The starting design is a 90-residue helical minibinder that lays its second and third helices, and the loop between them, against a bacterial methionine--tRNA ligase. Every structure and outcome here comes from computation, and no affinity has been measured.

Target sequence: MADPISYDDFAKIELRVAKVLEARPHPNADKLLLLQVDVGDETKQIVAGIRPHYQPEELVGKLIVVVNNLAPAMLRGEASNGMLLAASSGDKVILLSPSDPDCAPGSRVK

Starting binder: PSLEELLKLVFKALENLRQEFAKRNDFITAQIIYNMISPFKTLEVAHIGLREAREYLKSIKNKELKKKIDEAIAIIDEAIAKAEELMASQ

Predicted structure:
């Protein structure tokens, strides 16, 4: 069980609802998808290791939760400017989404 | 050792690190490492991916796992050198 954290530590993480605008396979990595996501004030690319669990076409239009202030990473020549959140439930990887689909892209999660 | 053999060692070292970070609830680091564990389609993609992995691992600040991180970097450096040798002979 993890140690408790302070609210100040939690507050360092900028969580947002984002809308998937485009999803396509990574050309150089079998388990990665390239997602173009609307985080409210910009569109940005996230590289996500969910291809074994999700087809690209089922992701378009989906609302997801992202860490918006993650330091950029390079993954097989593609930049990733955030990270989506998913639950691991058994051998399933399950994306997190607002329960109300009227949630605007860019909405802060706190 | 061949590039293929070195790449197997790289992926084994990365998987070990992924598990260590996951055990410590550093799921972001674990996920980034997970995203690097995938077969390489070409020699050029292998070279790119190995250099990216090396730079990412160098950026990690973790005293407890420093030895395992440094060991993974050493294997990656050997794989980079082999990839560069093969690229020069094309």

On the binder's second helix, I28, Q31 and I32 gather around target M83, while N35 and M36 reach target L75. The following loop, including binder I37 through K41, hydrogen-bonds to target P27, D30 and K31 on one side and target R76 on the other. From the third helix, binder V45 meets target N28, and binder I48 and E52 meet target R76. Each trial changes binder residues in the running best, initially this design, and is judged against it.

Trial 1, I37E, is disfavored by the calculation. The isoleucine's backbone hydrogen bond to target K31 disappears, and glutamate only grazes target K31 and R76. Binder Y34 also loses its bond to target K31, and binder M36 leaves target L75, suggesting that a charge here unsettles the start of the loop.

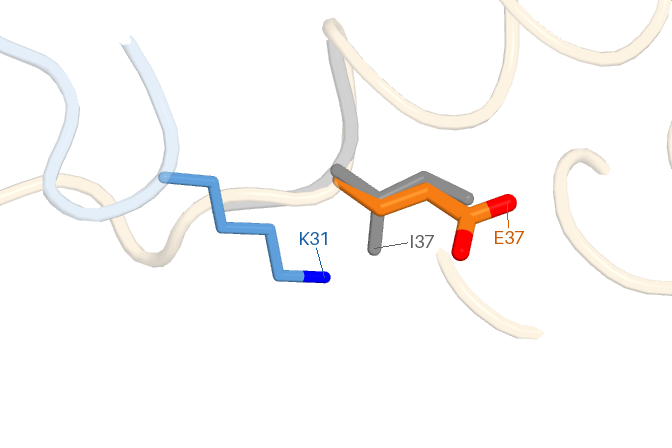
Binder I37E beside target K31, with the old side chain gray, the new one orange and the target blue. Dashes in these pictures mark polar contacts in a single prediction; only those that persist from model to model count as bonds in the text.

Trial 2 makes K41E, which the calculation strongly disfavors. The loop lysine hydrogen-bonds to the backbone of target P27, whereas the variant cannot be placed reliably. Glutamate cannot donate such a bond and may also be repelled by nearby target D30.

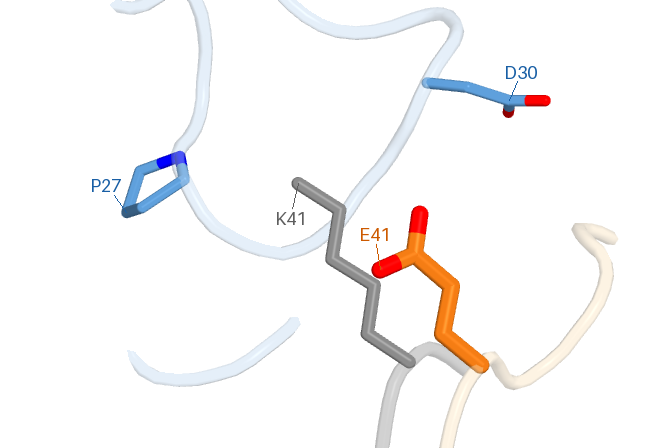
Binder K41E with target P27 and D30.

In trial 3, N35M is strongly favored and becomes the running best. Asparagine on the second helix touches target L32 and L75; methionine keeps both and extends to target V47, A48 and G49. A longer, flexible, nonpolar side chain probably fills this hydrophobic hollow without the cost of burying an amide. The gain comes even though binder S38 loses its hydrogen bond to target D30.

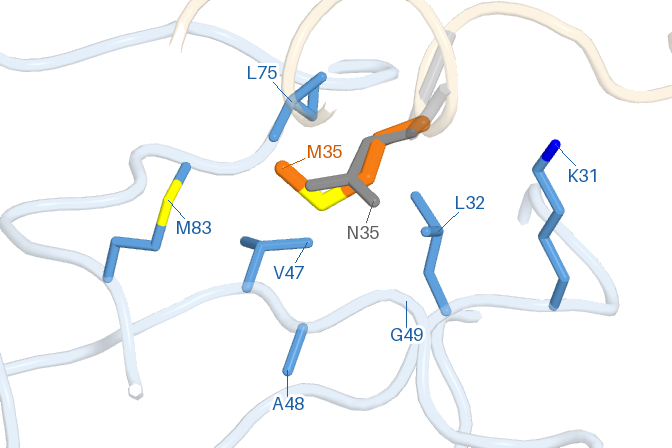
Binder N35M among target K31, L32, V47, A48, G49, L75 and M83.

Trial 4 combines I28L/E52D, and the calculation favors the pair, so both are carried forward. Leucine lies against target L70 and M83 as isoleucine does. Aspartate keeps the contact with target M74 and the hydrogen bonds to the backbone of target R76 and G77, but gives up packing against target L75 and R76. Binder K41 loses its bond to target P27. The shorter acid may hold its bonds with less flexibility to surrender, though this trial cannot separate the changes.

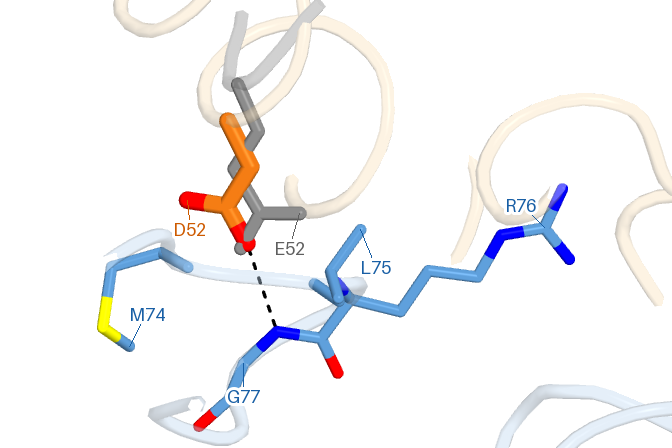
Binder E52D with target M74, L75, R76 and G77.

D52M, in trial 5, is heavily disfavored. Aspartate accepts hydrogen bonds from the backbone of target R76 and G77, and with methionine no dependable complex emerges. This site seems to need a polar acceptor more than hydrophobic bulk.

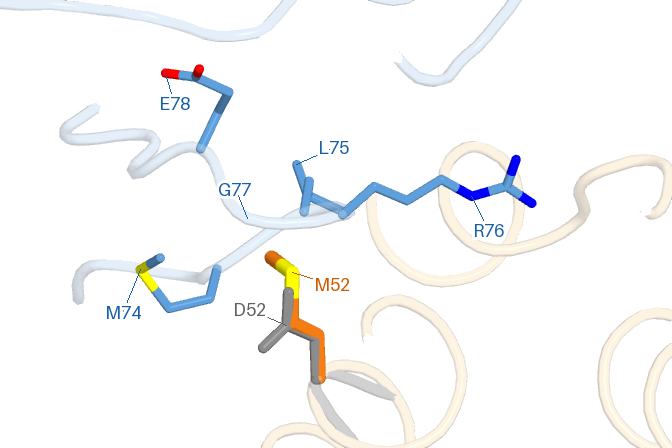
Binder D52M laid onto the earlier design's pose, near target M74 through E78.

Trial 6, Y34E, leaves the calculation indifferent, and tyrosine stays. At the end of the second helix, Y34 rests against target K31 and bonds to it through the backbone; glutamate makes no lasting contact. Binder I37 also loses its bond to target K31, while binder S38 gains one to target R76, which may compensate.

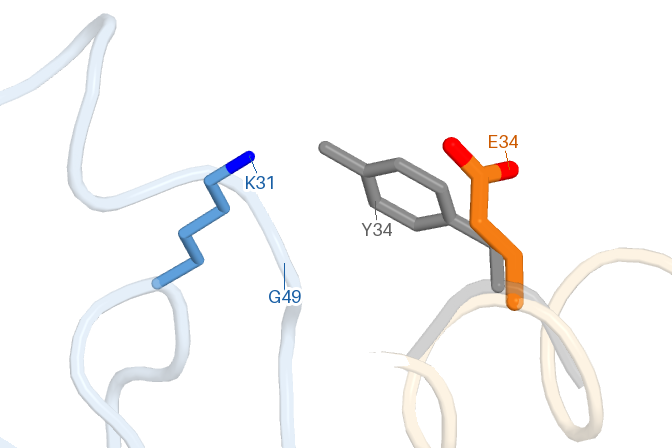
Binder Y34E with target K31 and G49.

The calculation strongly disfavors trial 7, I32M/I37R. Methionine keeps the contact with target M83 and adds target L75. Arginine loses the backbone bond to target K31 and only brushes target R76, and binder Y34 lets go of target K31 too. The resemblance to I37E suggests that position 37 tolerates charge poorly, but I32M may share the blame.

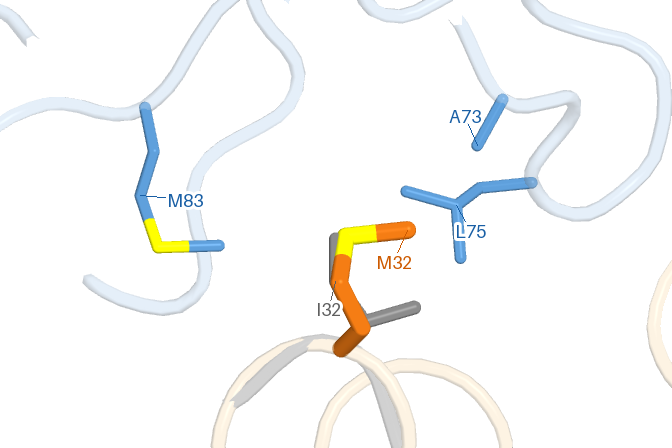
Binder I32M with target A73, L75 and M83.

Y34Q comes out about level in trial 8 and is not kept. As with glutamate, the contacts from binder positions 34 and 37 to target K31 vanish, and binder S38 gains a bond to target R76. The aromatic ring appears dispensable, and losing those backbone bonds seems insufficient to explain the results at position 37.

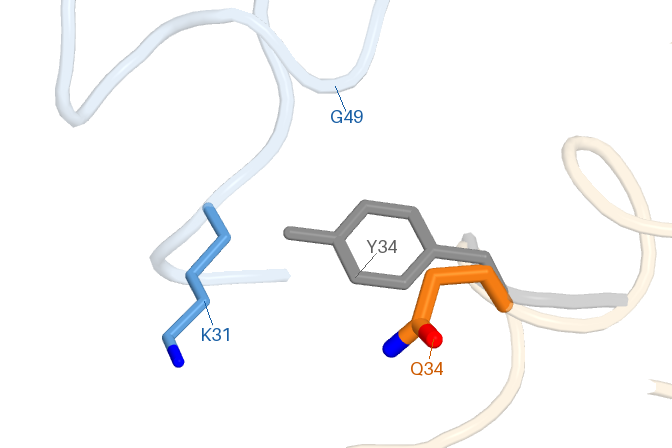
Binder Y34Q with target K31 and G49.

Trial 9 introduces S38E, which is favored and joins the running best. Serine offers only a backbone bond to target R76. Glutamate retains it, lies along target A29, D30 and R76, and hydrogen-bonds to the backbone of target D30 and K31. Reaching these backbone NH groups apparently outweighs the nearby negative charge of target D30.

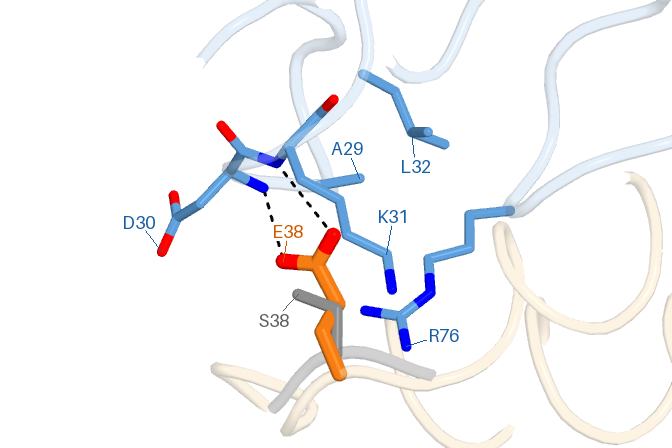
Binder S38E with target A29 through L32 and R76.

In trial 10, P39D is disfavored by a wide margin. Proline's backbone bonds to target R76, while the variant has no trustworthy placement. The rigid ring may set the loop's shape in a way that aspartate cannot.

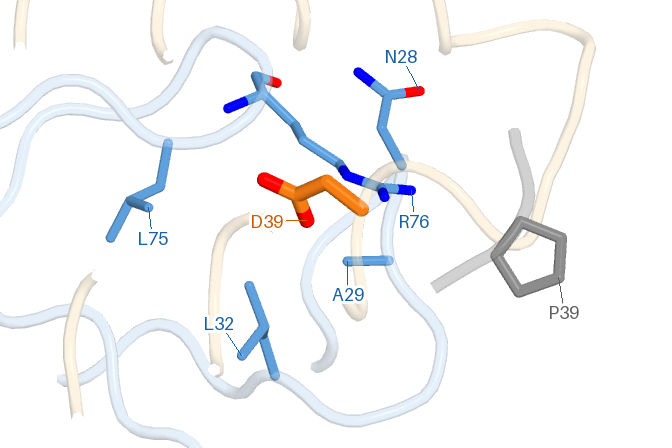
Binder P39D laid onto the earlier design's pose, with target N28, A29, L32, L75 and R76.

Trial 11, E38M/D52V, is also strongly disfavored. Both acids that bond to the target backbone give way to nonpolar side chains, and the model finds no convincing arrangement. Loss of those bonds is a likely cause, though the cost cannot be divided between the changes.

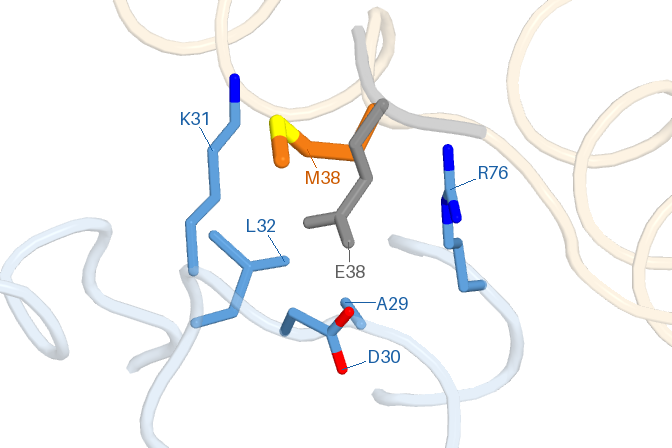
Binder E38M laid onto the earlier design's pose, with target A29 through L32 and R76.

I32V makes little difference in trial 12, so isoleucine remains. It sits against target A73 and M83, whereas the smaller valine only skims those residues and target L75. Close packing here seems to contribute little.

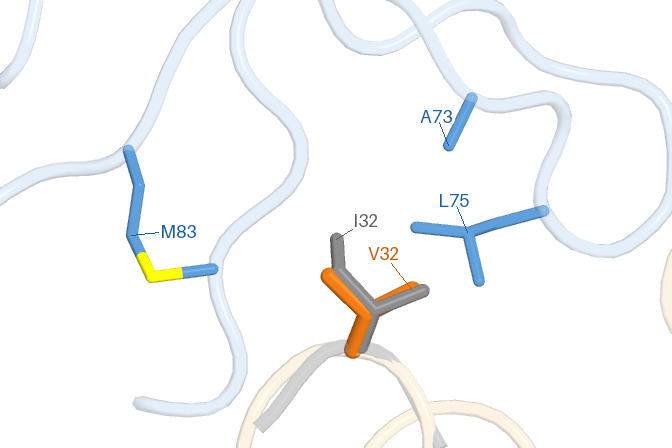
Binder I32V with target A73, L75 and M83.

Trial 13 pairs F11Y/E38N and is strongly disfavored by the calculation. On the first helix, F11 hardly reaches target R76, and tyrosine has no persistent contact. Asparagine keeps the bonds to target D30 and R76 but loses the one to the backbone of target K31. A shorter, neutral acceptor may suit this loop less well, although tyrosine could also disturb the binder's own fold.

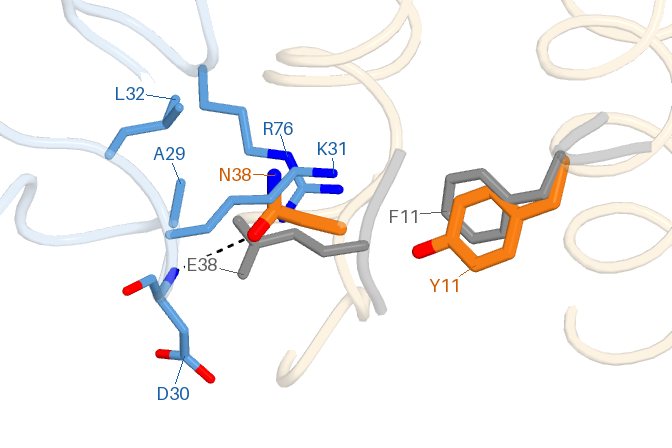
Binder F11Y/E38N with target A29 through L32 and R76.

The calculation heavily disfavors E38M/V45S in trial 14. Methionine touches target A29, K31, L32 and R76 but lacks glutamate's bonds to the backbone of target D30 and K31. Serine, like valine, meets target N28, while binder I48 leaves target R76. The result again points toward the glutamate, without isolating it.

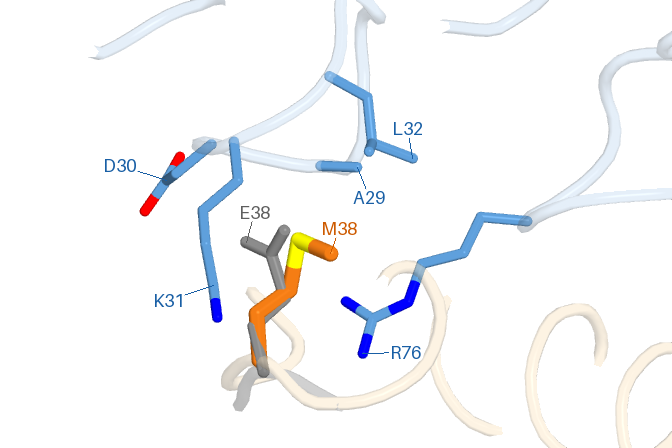
Binder E38M with target A29 through L32 and R76.

In trial 15, L28F is neither favored nor disfavored, and leucine stays. Phenylalanine keeps target L70 and M83 and adds target V67 and L85. The contacts do not explain why this broader coverage brings no gain.

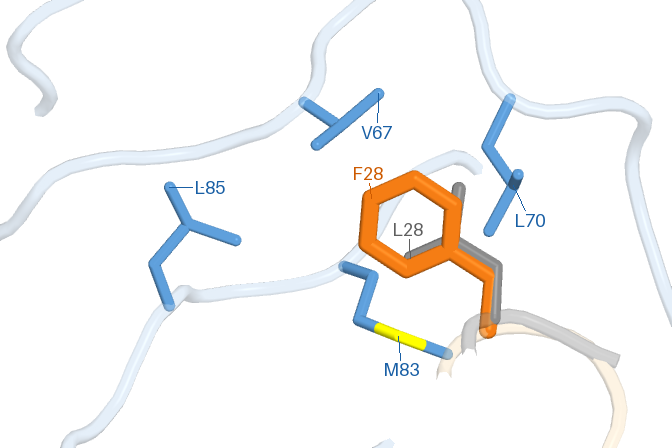
Binder L28F with target V67, L70, M83 and L85.

Trial 16, L28I, is a near tie and is not adopted. Both side chains rest on target L70 and M83. Since restoring isoleucine costs so little, E52D probably accounts for the gain in trial 4.

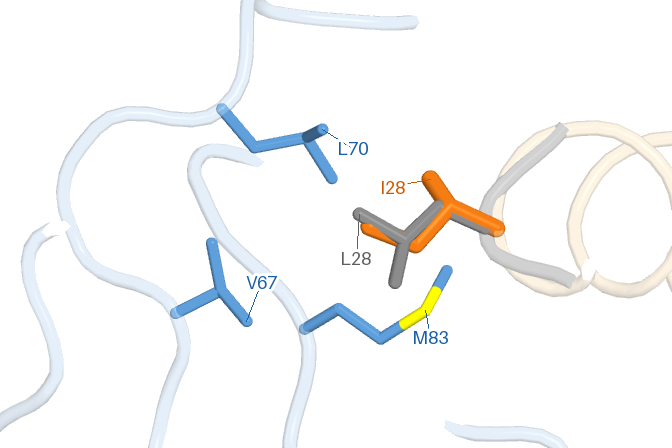
Binder L28I with target V67, L70 and M83.

The best design overall is that of trial 9, carrying I28L/N35M/S38E/E52D. The calculation strongly favors it over the start and predicts its interface with confidence.

Final binder: PSLEELLKLVFKALENLRQEFAKRNDFLTAQIIYMMIEPFKTLEVAHIGLRDAREYLKSIKNKELKKKIDEAIAIIDEAIAKAEELMASQ

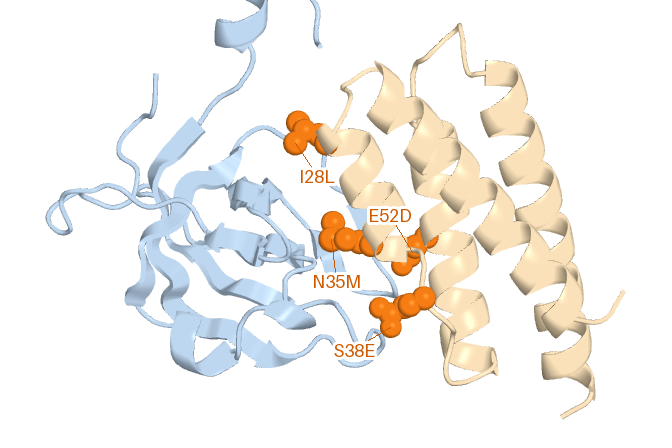
The final complex, with the target pale blue, the binder pale orange and the side chains that differ from the start as orange spheres.

Against this target, the predictions favor a hydrophobic anchor supported by acids that grip exposed backbone. Methionine at binder position 35 reaches target L32, V47, A48, G49 and L75. Glutamate at binder position 38 engages the backbone of target D30 and K31, and an acid at binder position 52, probably best as aspartate, does the same at target R76 and G77. In the binder's loop, they favor keeping nonpolar I37, rigid P39 and positive K41, which forms a salt bridge with target D30 in the final model.

There is more freedom at binder positions 28, where leucine, isoleucine and phenylalanine fare alike, 32, which accepts valine, and 34, which accepts glutamate or glutamine. The predictions argue against a charge at position 37, an acid at 39 or 41, a nonpolar residue at 52 and, on the evidence of paired changes, methionine or asparagine at 38.